Q: The target is a nuclear transport factor 2 family protein from Pseudomonadota.

Target sequence: MMKQASLQDWFEINGLFIRYATMLDHCDVEGVVGCFSASAFIESPVLGRFEGHAGIRDFAERTERVTRERKAQFRHVVSNVTAEVDGDKAKARCYLLDFYTCDGETELLSPGEYVCDLTRVGGQWLFDSRIVIMDKSFDVHM

Starting binder: RRFSAEELDRLRDAYYQAEDLAENEDDMTDEDREAFDNNFDILEGFQSEFRGDDDDDDDSSSSSRAERKSNILVFFLKFF

A model of the two together, with the target as the first chain:
């Protein structure tokens, strides 16, 4: 049964979100990959998934490419981490503010949340899935 | 507006097809260039609808192919 994370589990899970965001923003591609289990995925409900370590590496490399080619900087600010744990499995979420600075201008790209399933492997929490929920919707008039 | 599953598949396909074509820029045939432009037009259409504006962002400055490609990648990354 899932229950609120202990203080220790919450501290470690919060650390995982921070490590992911920091590695991504600093273009540490293998650091990003290392936050994920071998079968994990990153998902956009709009555009699909990056699957497995190969897919997650592809995602991190795309972020590095933009950073380098545009001389830009992403800042994935994560906060409000909550988590529920059952043994070596967890469900967690955080708020996301994804800022992009290029040419002296800063834009908020993806305000929303990360919603995640986690697994503990070798005493370390890893993402099994990370789904983004975007606050911006498509402009809809049905 | 909310996009249908078919429209989102079209967006996804257009992005990856344009990206694949652009990776081999020096080897593009005339057919490849036409395919790239068609996919790029699709992406610009979605970008305009997603932002909800009618501005023609393509005409804001003299854009190289590399700059257009990079702008599309930034747009793509905002969904992740």
């Amino acid at each position: 049964m899932m229950k609120q994370a202990s203080l220790q589990d919450w501290f470690e899970i919060n650390g995982l979100f921070i490590r992911y965001a920091t590695m991504l923003d600093h273009c540490d591609v293998e650091g990003v990959v290392g936050c994920f289990s071998a079968s994990a995925f990153i998902e956009s409900p709009v555009l699909g998934r990056f699957e497995g370590h190969a897919g997650i590496r592809d995602f991190a490399e795309r972020t590095e490419r933009v950073t380098r080619e545009r001389k830009a900087q992403f800042r994935h600010v994560v906060s409000n981490v909550t988590a529920e744990v059952d043994g070596d499995k967890a469900k967690a979420r955080c708020y996301l503010l994804d800022f992009y600075t290029c040419d002296g201008e800063t834009e908020l790209l993806s305000p929303g949340e990360y919603v995640c399933d986690l697994t503990r492997v070798g005493g370390q929490w890893l993402f099994d899935s990370r789904i983004v929920i975007m606050d911006k919707s498509f402009d809809v008039h049905m | 507006r909310r996009f249908s599953a078919e429209e989102l598949d079209r967006l996804r396909d257009a992005y990856y097809q344009a990206e694949d074509l652009a990776e081999n820029e020096d080897d593009m045939t005339d057919e490849d260039r036409e395919a790239f432009d068609n996919n790029f037009d699709i992406l610009e259409g979605f970008q305009s609808e997603f932002r909800g504006d009618d501005d023609d962002d393509d005409d804001s400055s003299s854009s190289s192919r590399a700059e257009r490609k990079s702008n599309i990648l930034v747009f793509f990354l905002k969904f992740f």

A: Every structure and outcome here is a computed prediction, unconfirmed by experiment.

Q: What do the binder edits L11Y in helix 1 and E49K in helix 2 do?

A: They are predicted to be harmless but no help, so the starting binder remains the parent sequence, on which edits are made. Y11 reaches the target's V46 and L47, where leucine has no lasting contact, while position 49 stays off the interface. Extra contact alone does not guarantee a better design.

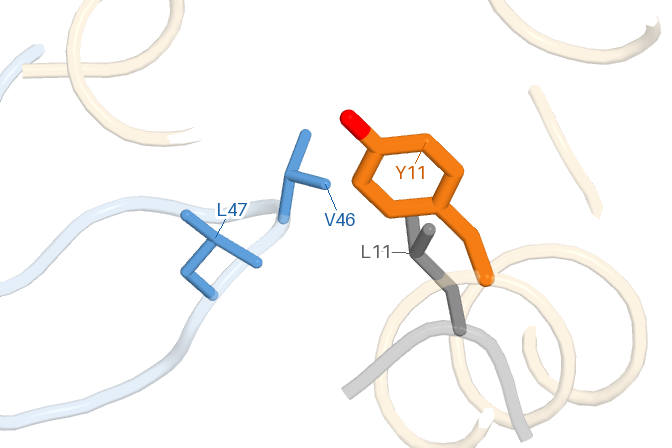
L11Y is shown near target V46 and L47, with the old side chain gray, the new one orange and target residues blue. Dashes in these pictures mark polar contacts in a single prediction; the text follows the consensus of the predictions, so the two can differ.

Q: How about L8I in helix 1 with K78S in helix 4?

A: This pair ranks better and enters the parent sequence. Like leucine, I8 rests against target V46 and F138. S78 gives up lysine's salt bridge to target E107 but still touches L109 and hydrogen-bonds to S110. The salt bridge seems dispensable, though neither edit can be credited alone.

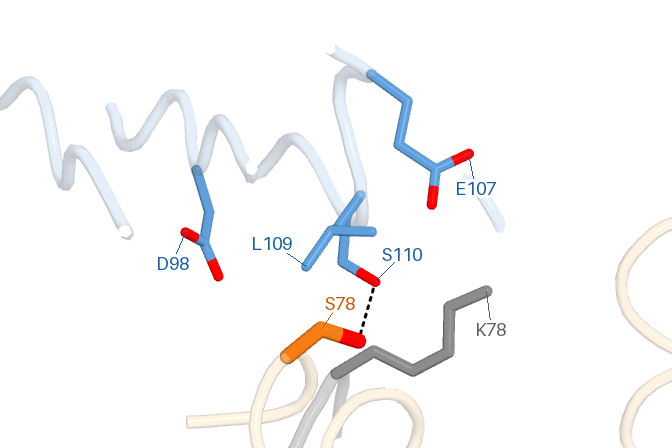
K78S is shown with target D98, E107, L109 and S110.

Q: What happens with F76K and L77S, both in helix 4?

A: The design ranks far worse and is dropped. In the parent sequence, F76 lies against target V46 and L47, and L77 against F59, R62, T63 and V66. The edited binder cannot be placed reliably, plausibly because polar side chains cover this largely hydrophobic surface poorly.

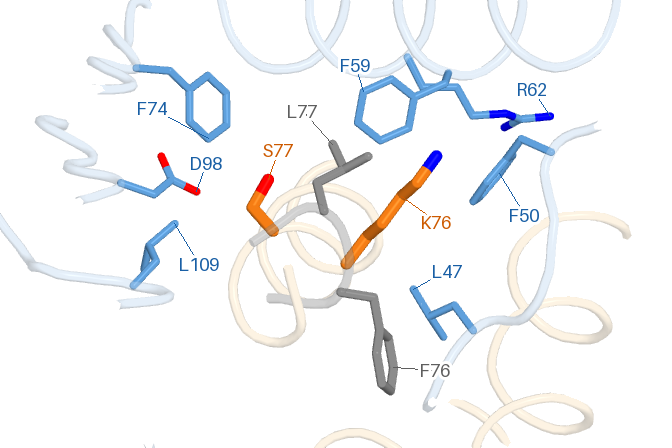
F76K and L77S appear among target residues including L47, F50, F59 and R62.

Q: And Y15E in helix 1 with F80D at the C-terminus?

A: These are predicted to be very harmful, and neither is kept. Y15 normally touches target L47 and hydrogen-bonds to R62, while F80 nestles among I42, S44, L47, F50 and F59. No dependable binding arrangement emerges after the edits. Putting carboxylates beside those nonpolar groups is a likely cause.

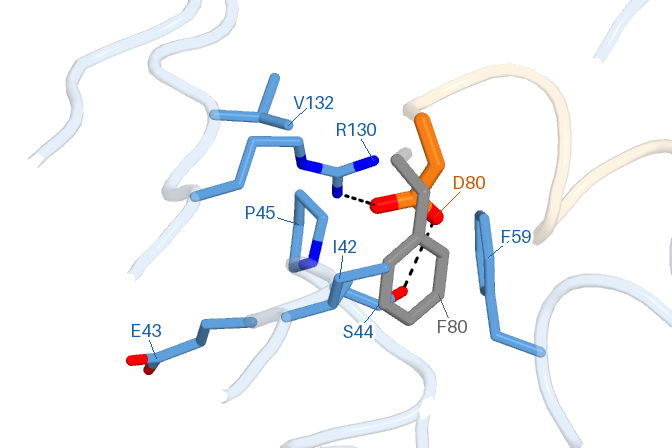
F80D is drawn with target residues including I42, S44, F59 and R130.

Q: What about N71E in helix 4 with F80W?

A: That ranks worse, so the parent sequence stands. Position 71 only grazes target R70 either way. W80 keeps target S44, L47 and F59, but loses I42, F50 and the backbone hydrogen bond to R130. The larger ring may fit this site poorly.

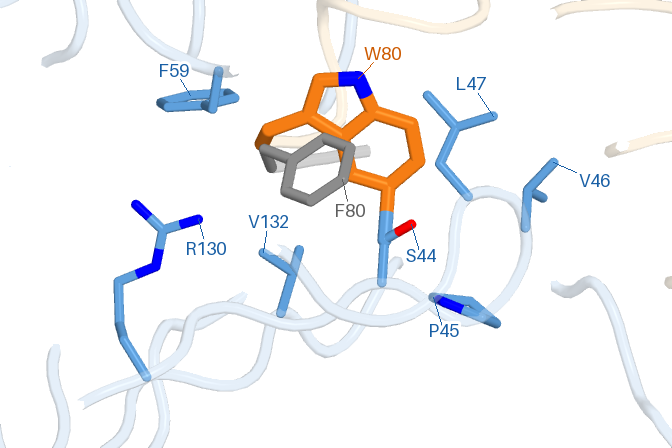
F80W appears with target residues including S44, L47, F59 and R130.

Q: How does E23R in helix 1 fare with F80V?

A: The pair is expected to help, and both edits are carried forward. V80 loses target I42, L47 and Y114, yet retains S44, F50, F59 and the backbone bond to R130. Position 23 has no consistent contact before or after. A compact hydrophobe may sit more comfortably at the terminus, although the charge reversal could also contribute.

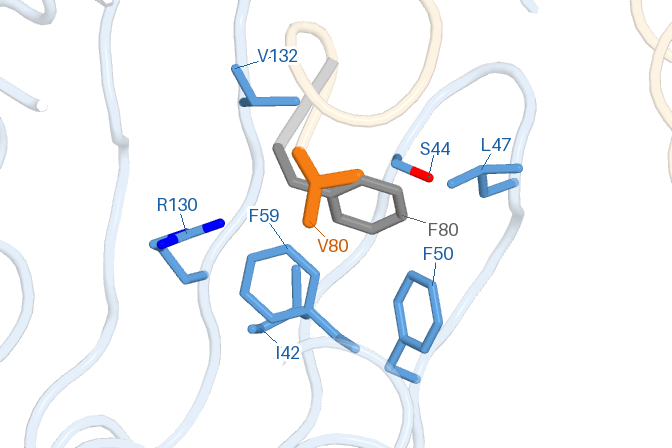
F80V is shown among target residues including S44, F50, F59 and R130.

Q: What comes of S78L with V80A?

A: It probably ranks worse, and is not adopted. L78 trades serine's contact with target L109 for a backbone hydrogen bond to S110. A80 keeps target F59 and the R130 bond but loses S44 and F50, so alanine may be too small to fill the site.

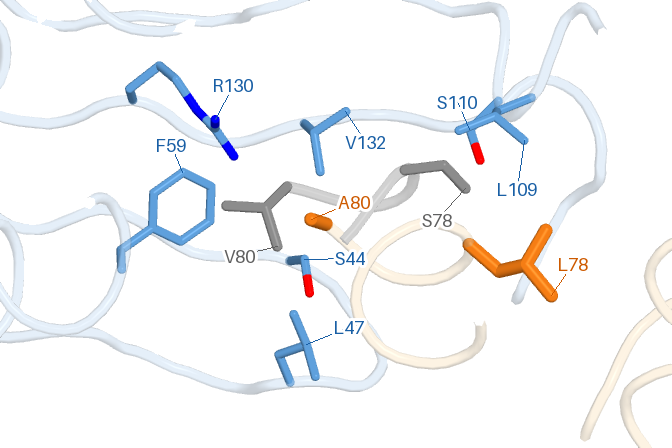
S78L and V80A appear with target residues including S44, F59, L109 and S110.

Q: And R51H in helix 2 with F76V?

A: These are expected to hurt and are set aside. H51 loses arginine's salt bridge to target E107 and merely brushes K136. V76 touches target L47 but no longer V46. Either the missing charge pair or the smaller hydrophobic surface could be responsible.

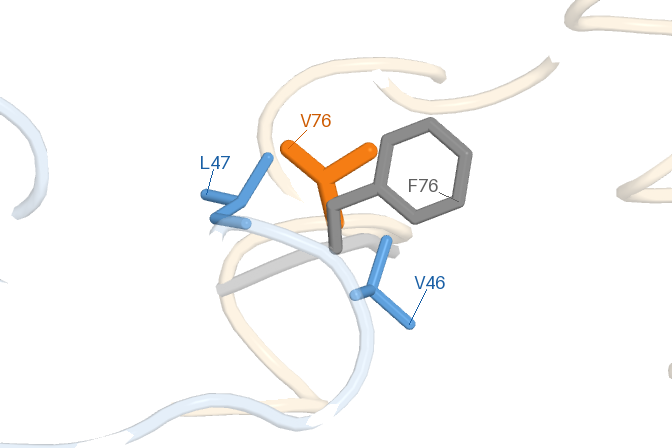
F76V is drawn beside target V46 and L47.

Q: What does the trial with L77F and S78R show?

A: It ranks worse, leaving the parent sequence unchanged. F77 keeps target R62 and T63 but exchanges F59 for V66 and F74. R78 stays against target L109 and forms a salt bridge to E107. The ring may suit this site less than leucine does, and any benefit from the charge pair is not enough.

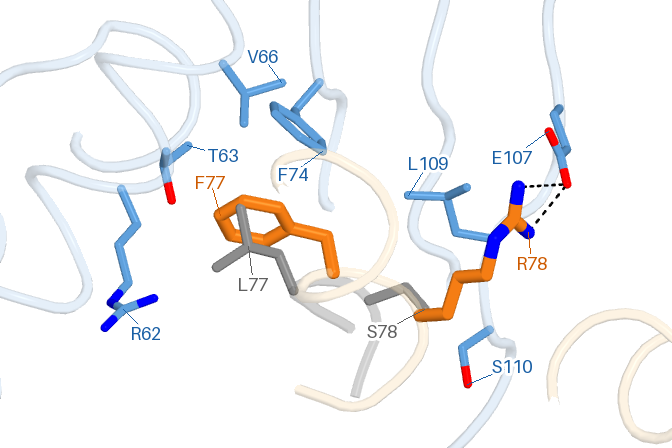
L77F and S78R are shown with target residues including V66, F74, E107 and L109.

Q: How about A5E in helix 1 and S70K in the loop before helix 4?

A: The ranking is about the same, and neither is kept. Position 5 goes from skimming target D139 to resting on V140. K70 touches target R70 as serine does, but brings two positive charges together. Gains and costs may cancel, or both positions may matter little.

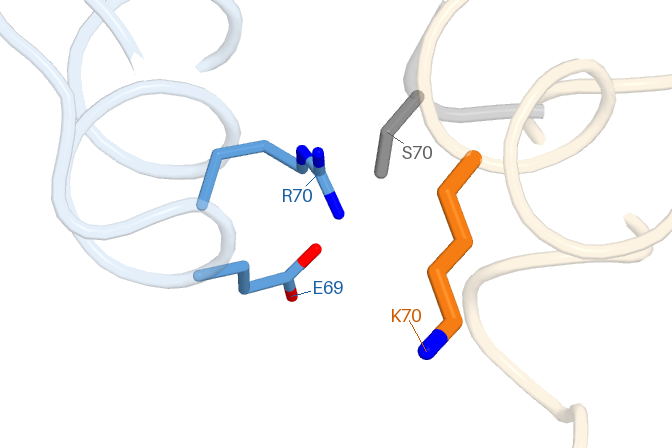
S70K appears beside target E69 and R70.

Q: What do R1P and R2Y do at the N-terminus?

A: They are predicted to be harmful and are discarded. Both arginines lie by target S137, R1 only loosely. P1 instead makes a main-chain hydrogen bond with target D139, and Y2 lies against D139 and H141. These contacts do not explain the decline, though elsewhere binder I8 loses target V46 and binder R12 loses its bond to target P45.

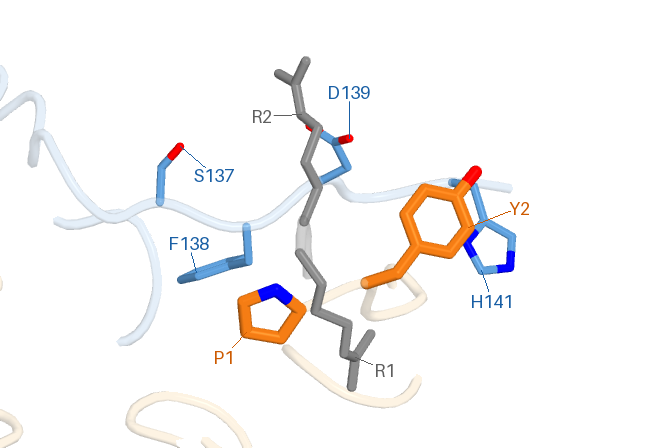
R1P and R2Y are drawn with target S137, F138, D139 and H141.

Q: And R12N in helix 1 with L73G in helix 4?

A: This ranks worse, so the parent sequence holds. R12 hydrogen-bonds to the target backbone at P45 and V46, whereas the shorter asparagine reaches only V46. G73 gives up most of leucine's contact with target V66. Glycine also tends to destabilize helices, which may add to the cost.

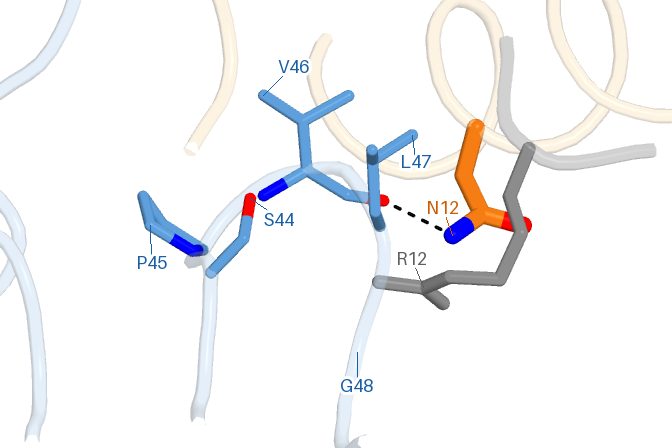
R12N is shown along the target stretch from S44 to G48.

Q: What about Y15F with E25P, in the loop after helix 1?

A: Together they are predicted to be helpful, and both join the parent sequence. F15 stays against target L47 without the hydroxyl that bonds to R62, suggesting that the ring is the useful part. P25 lightly touches target E69, where glutamate has no stable contact. Proline might stiffen the loop, but the two effects cannot be separated.

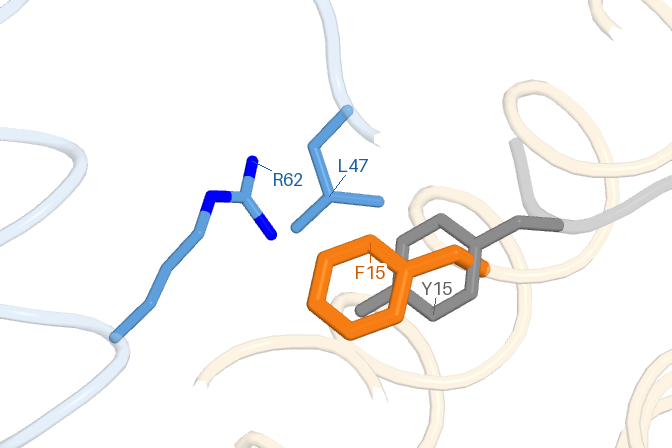
Y15F appears with target L47 and R62.

Q: How do L11F and F50Y, the latter in the binder's helix 2, turn out?

A: They rank worse and are left out. L11 now touches target V46, and F11 adds L47. Binder Y50 keeps target F138 and gains S137 and hydrogen bonds to K136, but leaves V46. Trading nonpolar contact for polar bonds may be unfavorable here, though the contacts give no clear answer.

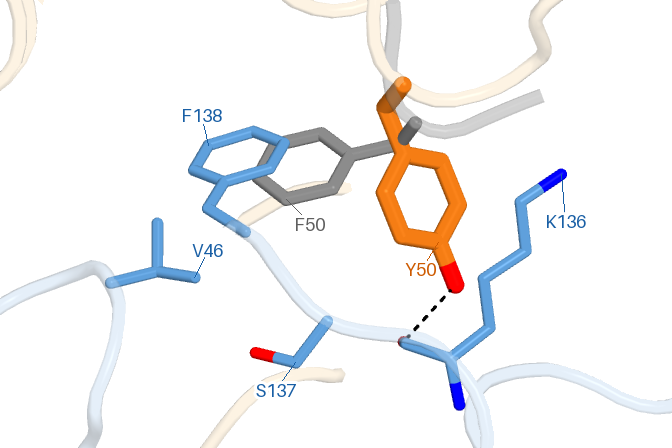
Binder F50Y is drawn with target V46, K136, S137 and F138.

Q: What happens with Y16F in helix 1 and F76L?

A: The pair is expected to hurt and is not retained. F16 still meets target F50 and R62 but cannot make tyrosine's hydrogen bond to the L47 backbone. Position 76 has only glancing contact with target V46 and L47 either way. The lost hydroxyl is a plausible cause, although F76L may share the blame.

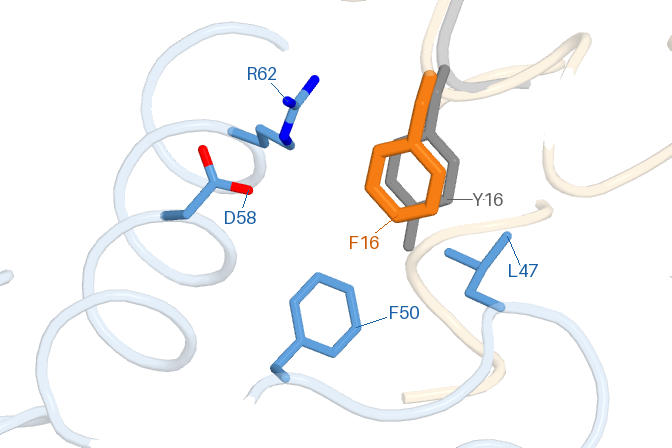
Y16F is shown with target L47, F50, D58 and R62.

Q: And E67K in helix 3 with V74L in helix 4?

A: This design ranks better and becomes the parent sequence. L74 keeps valine's contacts with target V66, F74 and Y100 and extends to A72 and C102. Neither residue at position 67 engages the target consistently. Fuller packing of this hydrophobic pocket is the likelier explanation, though V74L is not tried alone.

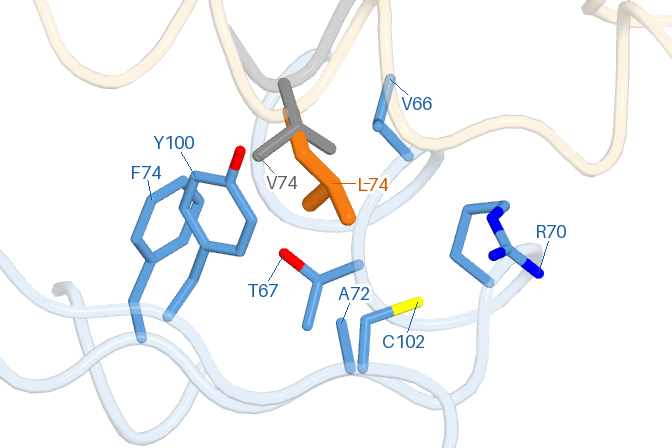
V74L appears among target residues including V66, A72, F74, Y100 and C102.

Q: Which design is best overall?

A: That last one, which ranks far better than the start and has a confidently predicted interface. It carries L8I, Y15F, E23R, E25P, E67K, V74L, K78S and F80V.

Final binder: RRFSAEEIDRLRDAFYQAEDLARNPDDMTDEDREAFDNNFDILEGFQSEFRGDDDDDDDSSSSSRAKRKSNILLFFLSFV

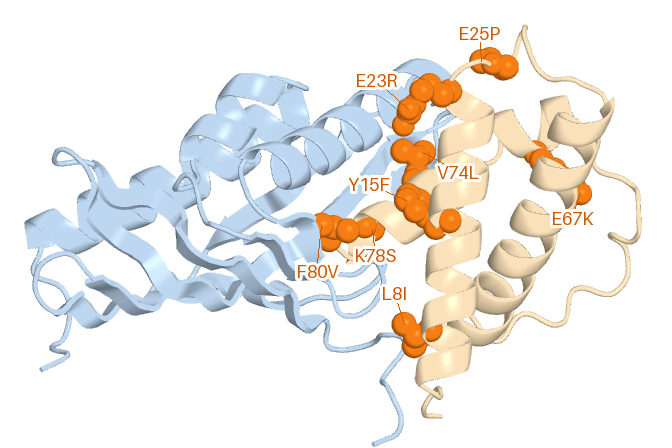
The final complex is shown with the target pale blue, the binder pale orange and side chains that differ from the start as orange spheres.

Q: What does this target want from a binder?

A: The predictions favor well-sized hydrophobic side chains in and just after helix 4: leucine at 74 for the pocket around target F74 and Y100, leucine at 77 against F59 and V66, and valine at 80 by F50 and F59. They also favor keeping binder L73 and F76, with a small serine at 78. Binder F79, never edited, covers target V46, L109 and F138.

Elsewhere, the binder's nonpolar I8, L11, F15 and F50 meet the target loops bearing V46, L47 and F138. The favored polar contacts run from binder R12 and Y16 to the target backbone at P45 to L47, and from binder R51 to target E107.

Because the edits come in pairs, each preference is an inference. The predictions argue most strongly against replacing the hydrophobic groups at binder 15, 76, 77 and 80 with charged or small polar ones. They also discourage extra bulk at 77 and 78, tryptophan and probably alanine at 80, and glycine at 73.